Interviewer: What is the target?

Designer: A Pseudomonas lipoprotein. The binder, a nanobody, sits against its surface loops.

Interviewer: The target sequence is: MKKLNVTVSLILLSILSGCASEPKTPKAGESVVYIKAQSGNEMLARSLDSERATSLNQFNISAGKHTMEVGLVKVGYQNSHRRCVATLTYGNFLPDSSYTLVENSSGADVKVALLDNEGKTVAETDKVPCL

The starting nanobody is: QVQLQESGGGLVQAGDSLRLSCAASGRTFNINLMGWFRQAPGKEREFVAASRSGTYYADSVKGRFTISRNNAKNTVYLQMNSLKPEDTAVYYCVARVLYPGYRPPSRRYKLYWGQGTQVTVSS

Structure prediction before any mutation:
Amino acid sequence: MKKLNVTVSLILLSILSGCASEPKTPKAGESVVYIKAQSGNEMLARSLDSERATSLNQFNISAGKHTMEVGLVKVGYQNSHRRCVATLTYGNFLPDSSYTLVENSSGADVKVALLDNEGKTVAETDKVPCL
Amino acid sequence: QVQLQESGGGLVQAGDSLRLSCAASGRTFNINLMGWFRQAPGKEREFVAASRSGTYYADSVKGRFTISRNNAKNTVYLQMNSLKPEDTAVYYCVARVLYPGYRPPSRRYKLYWGQGTQVTVSS
Repeated sequence: MKKLNVTVSLILLSILSGCASEPKTPKAGESVVYIKAQSGNEMLARSLDSERATSLNQFNISAGKHTMEVGLVKVGYQNSHRRCVATLTYGNFLPDSSYTLVENSSGADVKVALLDNEGKTVAETDKVPCL
Repeated sequence: QVQLQESGGGLVQAGDSLRLSCAASGRTFNINLMGWFRQAPGKEREFVAASRSGTYYADSVKGRFTISRNNAKNTVYLQMNSLKPEDTAVYYCVARVLYPGYRPPSRRYKLYWGQGTQVTVSS
């Protein structure tokens, strides 16, 4: 009887611990995609591969192909706001590596680019729709 | 300063197997990862498999492809079983070389690519 009670308690604790975590640290084999807006703006993770993002400030991803969705808020003159949603797909993620999504806007045109660890653009959106 | 040479590509029928090899030469002591990408006609290059401290696979090849590595020879192998027409592509070897002073996760590395080897899988 004592062994059964201990087993049930351990199972319950394990289930709760497994569900509660939103880790920032990537697991072994995962890569990190950092998210950086231009000064004064905000860019946040929305979804990864059509699933709600688990962190606002980065994606932790496996190697291979991923589709990332970010929301962007551009703050302009007199605290005006433009709200944009960008989706970018990249097929060449390596394991245990780092990348950065950056705002790469020009004038009124909003774009998002993916940089590798040497700062080279490896993927970029077309003009992003904004409201 | 790392050169990669792929071999083992060819024309096979669906269901067949092939084994690709990629040998690295030059200054190979700082290679910390070797792997494979592929590019089908009219498509972007995509990740296939990589070997470091563990092995990593694209979902489309898991269970069919096995990567292995001989570190003493700086050679990576890709065993491709149960080949399908959609596996038709040029297969590229990649090596990741760490610069001196590398510290995970944000340290400098350089990627070297092979010339590619054609794999064609007919129905």

Where do they meet?

Designer: Mainly along target residues G91 to S97, flanked by A28, G29, A63 to K65, N117 and E118. Numbering is sequential along each chain, not by an antibody scheme. Every structure and outcome here is computed, not measured.

Interviewer: The first candidate combines P105G, R108K and Y109S in CDR3. P105 grazes target S98, R108 grazes target N117, and Y109 rests against N117. What is the impact?

Designer: Predicted binding is essentially unaffected. G105 and K108 make no lasting contact, while S109 hydrogen-bonds to N117, perhaps compensating for the lost ring.

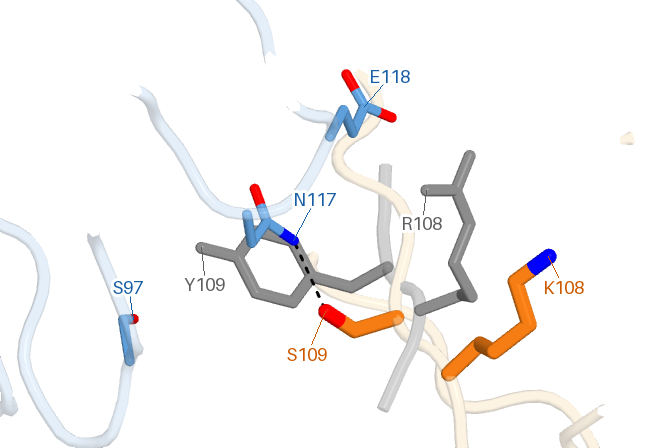
Y109S and R108K near target S97, N117 and E118, with old side chains gray, new ones orange and target residues blue. Dashes in these pictures mark polar contacts in a single prediction; some don't hold up in repeat predictions, and the text doesn't count them.

Interviewer: Can Y56M with P105Q and Y109K be regarded as beneficial? Y56, in CDR2, lies against target G29 and P95.

Designer: No, the set is predicted to be detrimental. No reliable pose emerges, and the three effects cannot be separated.

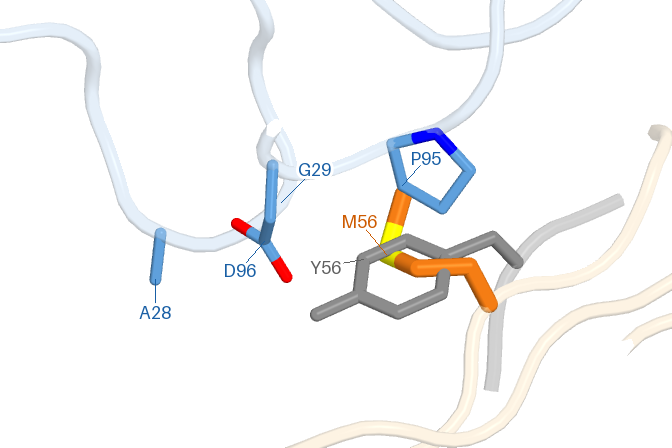
Y56M near target A28, G29, P95 and D96.

Interviewer: Should L33E, Y109R and L111D go into affinity maturation? L33 in CDR1 contacts target P95, and L111 in CDR3 contacts target L94.

Designer: No, they seem to undermine predicted binding severely. The pose is uncertain, but acids probably suit that nonpolar patch poorly.

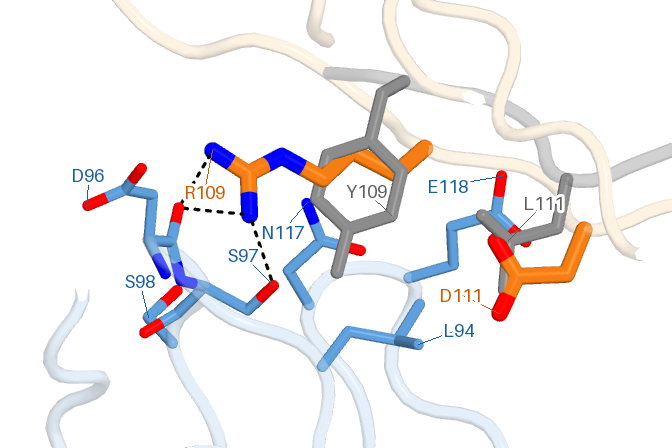
Y109R and L111D near target L94, D96, S97, S98, N117 and E118.

Interviewer: Would R108K, Y109T and L111P, at positions touching target N117 and L94, hurt the grip?

Designer: No, modelled binding holds steady. T109 still meets N117 and P111 still meets L94, so smaller side chains apparently suffice. Binder E44 also gains a salt bridge to target K65.

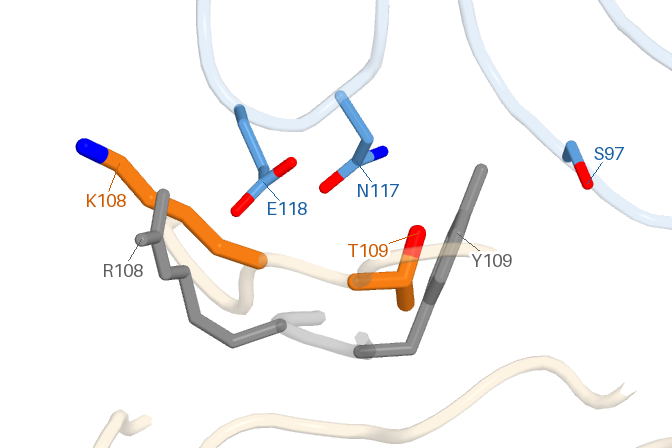
Y109T and R108K near target S97, N117 and E118.

Interviewer: Would R108Q alone, replacing the arginine that skims target N117, make the binder better?

Designer: Probably not; the prediction looks unchanged. Glutamine also just skims N117, suggesting the charge contributes little.

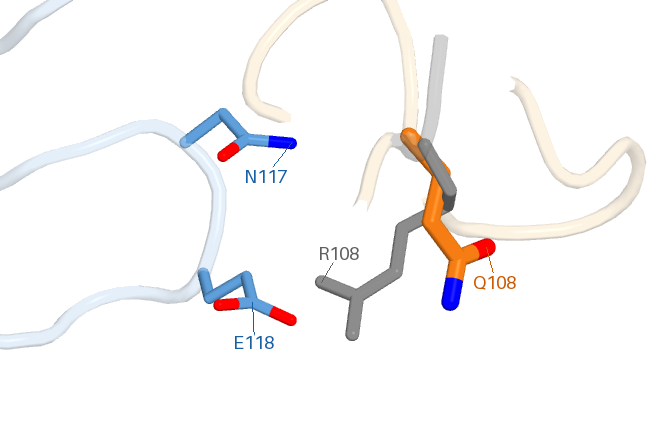
R108Q near target N117 and E118.

Interviewer: Verdict on Y56K, replacing the ring against target G29 and P95?

Designer: Detrimental, by prediction, with no dependable pose. A flat ring can lie against glycine and proline, which flexible, charged lysine probably cannot imitate.

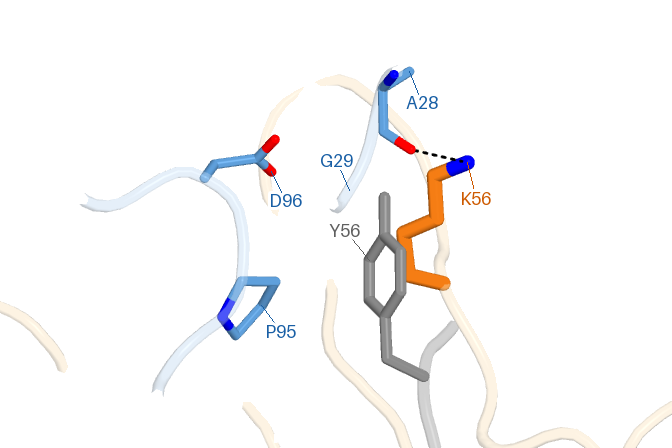
Y56K near target A28, G29, P95 and D96.

Interviewer: How does L33I, at the contact with target P95, affect binding?

Designer: Computed binding is about the same. Isoleucine only brushes target P95 and S97, but staying nonpolar may be enough.

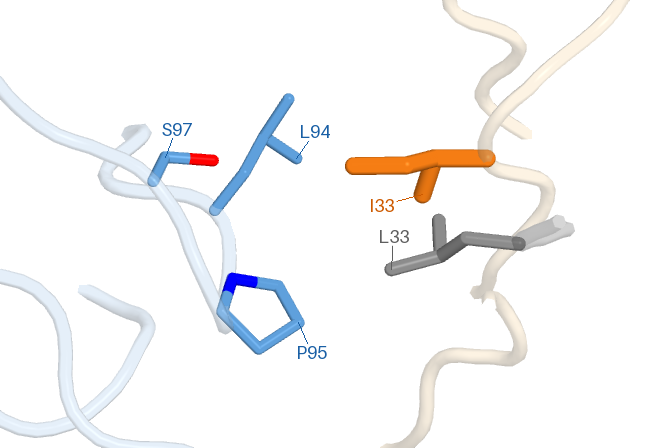
L33I near target L94, P95 and S97.

Interviewer: Are Y56A, R108F and Y109F beneficial, changing the contacts with target G29, P95 and N117?

Designer: No, they are predicted to be detrimental and give no trustworthy pose. Losing the Y56 ring is a plausible cause, though not isolated here.

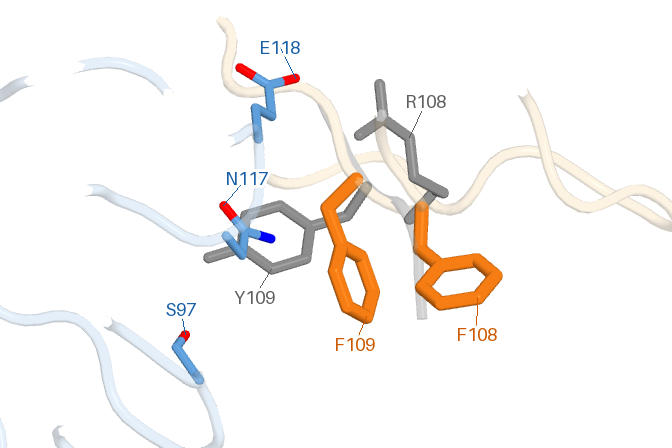
Y109F and R108F near target S97, N117 and E118.

Interviewer: R52, in CDR2, presses against target D96 and forms a salt bridge with it. Should R52T go forward?

Designer: Yes, it boosts predicted binding and becomes the reference. T52 only lightly touches target P95 and D96, so its contacts don't explain the gain. Perhaps the long arginine costs more in fit than its salt bridge repays.

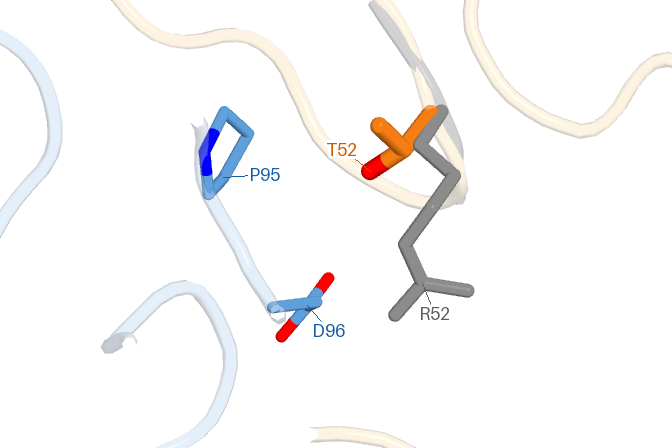
R52T near target P95 and D96.

Interviewer: In this reference, Y109 contacts and hydrogen-bonds to target S97 and N117, the latter through backbone. Would Y109K hurt?

Designer: No, binding is expected to hold. The pose shifts, K109 rests on N117 and binder L33 gains target L94, possibly offsetting lost hydrogen bonds.

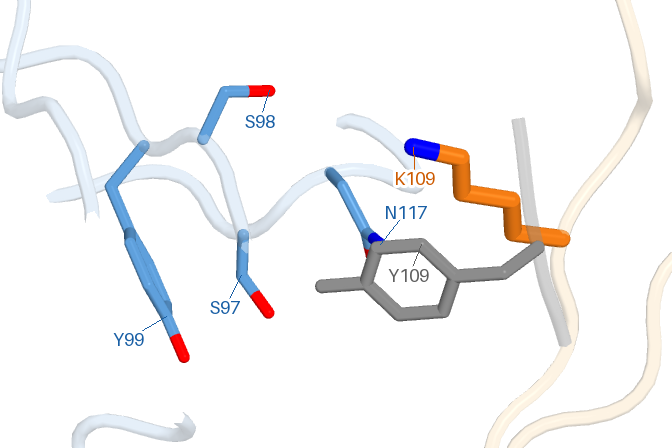
Y109K near target S97, S98, Y99 and N117.

Interviewer: Would S106T with Y109S improve things? S106 shares a backbone hydrogen bond with target S98, and Y109 holds target S97 and N117.

Designer: Probably not; modelled binding looks unchanged. T106 loses that bond, while S109 hydrogen-bonds to N117. Neither the S98 bond nor the ring appears essential.

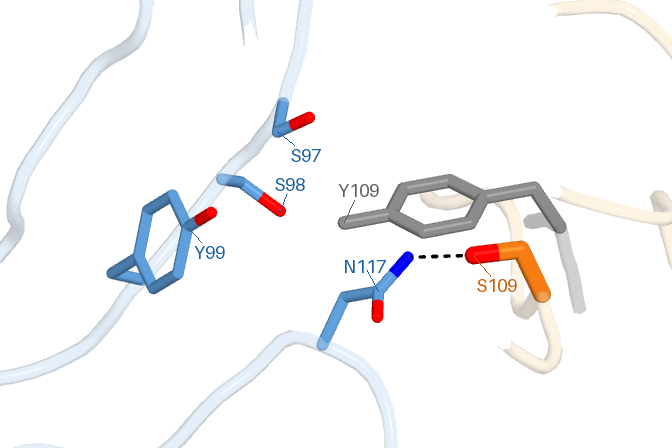
Y109S near target S97, S98, Y99 and N117.

Interviewer: Verdict on Y56D, again at the ring lying on target G29 and P95?

Designer: Strongly detrimental in the prediction, with no credible pose. Short, charged aspartate probably cannot cover that surface, and nearby target D96 may repel it.

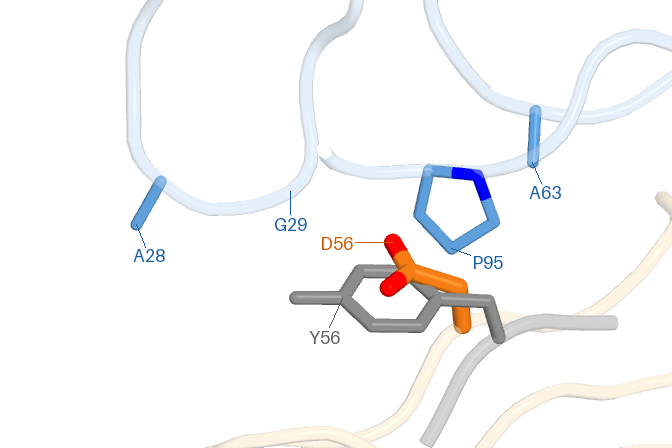
Y56D near target A28, G29, A63 and P95.

Interviewer: What is the impact of L98D, P105G and Y109S? In CDR3, L98 makes no stable target contact, P105 now lies against target P26, V32 and S97, and Y109 holds target S97 and N117.

Designer: Predicted binding increases, making this the reference. The pose shifts: S109 hydrogen-bonds to N117, binder L33 gains target L94, and binder R96 trades the backbone of target P95 for that of D96. Neither D98 nor G105 keeps a target contact. The loop may settle better, but no single substitution can take the credit.

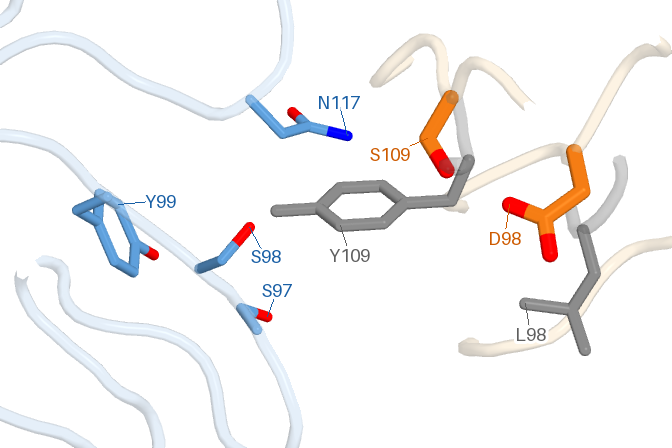
Y109S and L98D near target S97, S98, Y99 and N117.

Interviewer: Can S53R with L111T be called beneficial? S53, in CDR2, grazes target D96, and L111 leans on target L94.

Designer: Yes, the pair is predicted to be beneficial and becomes the reference. R53 and T111 only brush those partners, while binder V94 now meets target L94. Attraction to D96 or rearranged packing might help; the two are not separated.

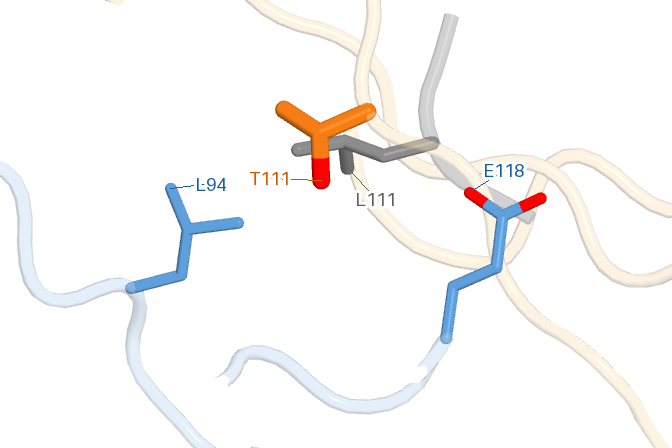
L111T near target L94 and E118.

Interviewer: Should A50K and S109G go forward? A50, in CDR2, sits against target P95, and S109 hydrogen-bonds to target N117.

Designer: No, predicted binding falls sharply and no reliable pose remains. Lysine may not fit alanine's small space, though glycine also removes the hydroxyl that bonds N117.

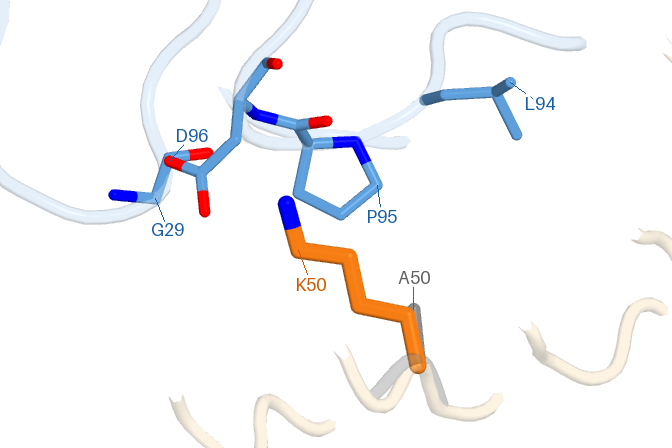
A50K, laid onto the reference's pose, near target G29, L94, P95 and D96.

Interviewer: Would L33K hurt the grip? L33 now covers target L94 and P95.

Designer: Yes, it greatly weakens modelled binding. K33 instead contacts target D96 and hydrogen-bonds to its backbone, apparently a poor exchange for nonpolar packing.

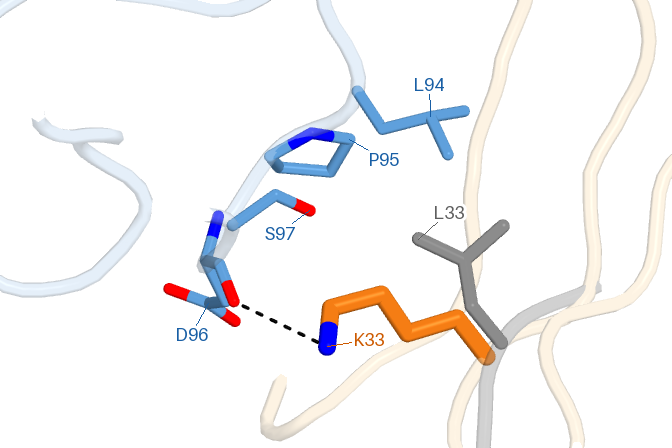
L33K near target L94, P95, D96 and S97.

Interviewer: Would T52G with S109E make the binder better? Here T52 hydrogen-bonds to target D96, and S109 to target N117.

Designer: Probably not; the prediction looks unchanged. E109 keeps the N117 bond. G52 scarcely reaches D96, but binder R53 and Y56 take up contact with it, perhaps compensating.

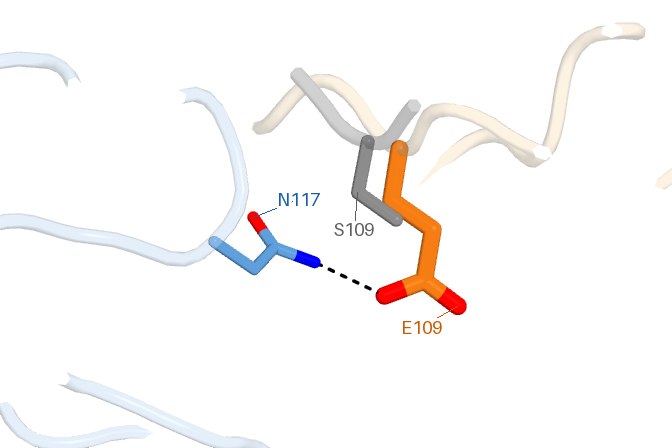
S109E near target N117.

Interviewer: Verdict on D98Y, R108K and S109R? D98 has no lasting target contact, R108 grazes target E118, and S109 bonds to target N117.

Designer: Detrimental, as computed. Y98 and K108 make no stable contact, and R109 touches N117 without the hydrogen bond. That loss or a change in loop shape could matter, but the cause is unresolved.

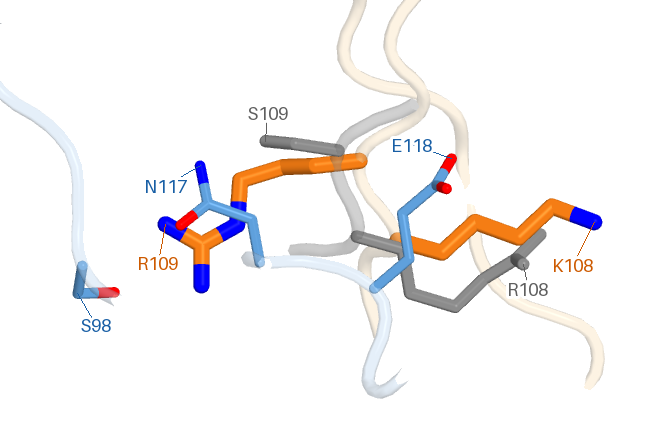
S109R and R108K near target S98, N117 and E118.

Interviewer: Which design comes out best?

Designer: The one carrying R52T, S53R, L98D, P105G, Y109S and L111T. It is predicted to bind far better than the start, with moderate confidence in its interface.

Its sequence is: QVQLQESGGGLVQAGDSLRLSCAASGRTFNINLMGWFRQAPGKEREFVAASTRGTYYADSVKGRFTISRNNAKNTVYLQMNSLKPEDTAVYYCVARVDYPGYRPGSRRSKTYWGQGTQVTVSS

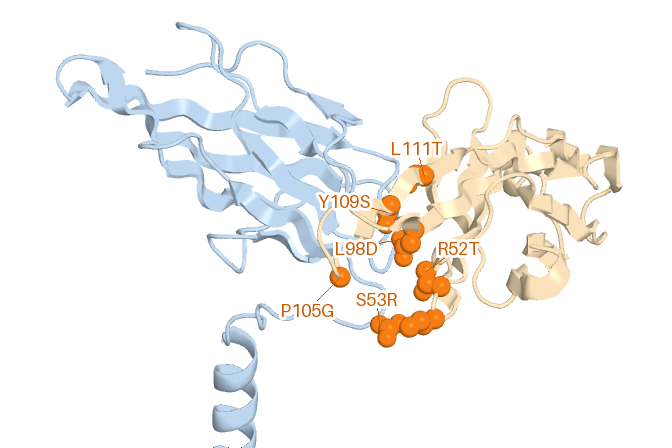
The whole final complex, target pale blue and binder pale orange, with side chains that differ from the start as orange spheres.

Interviewer: So what does this target want from a binder?

Designer: The predictions favor nonpolar cover over target L94 and P95, supplied by binder L33, A50 and V94, with the Y56 ring across target A28, G29 and P95. Binder F37 and W113 meet target N92, F47 meets target A63 and G64, and E44 pairs with target K65, though these framework positions are never varied.

Beside target D96, a small residue at binder position 52 is favored over arginine, while binder R96 hydrogen-bonds to target D96 and S97. Position 109, facing target N117, tolerates varied side chains, with a small hydrogen-bonding serine sufficient, and position 108 appears permissive.

The predictions argue against replacing Y56, putting charge at position 33 and, less certainly, putting a long charged side chain at position 50.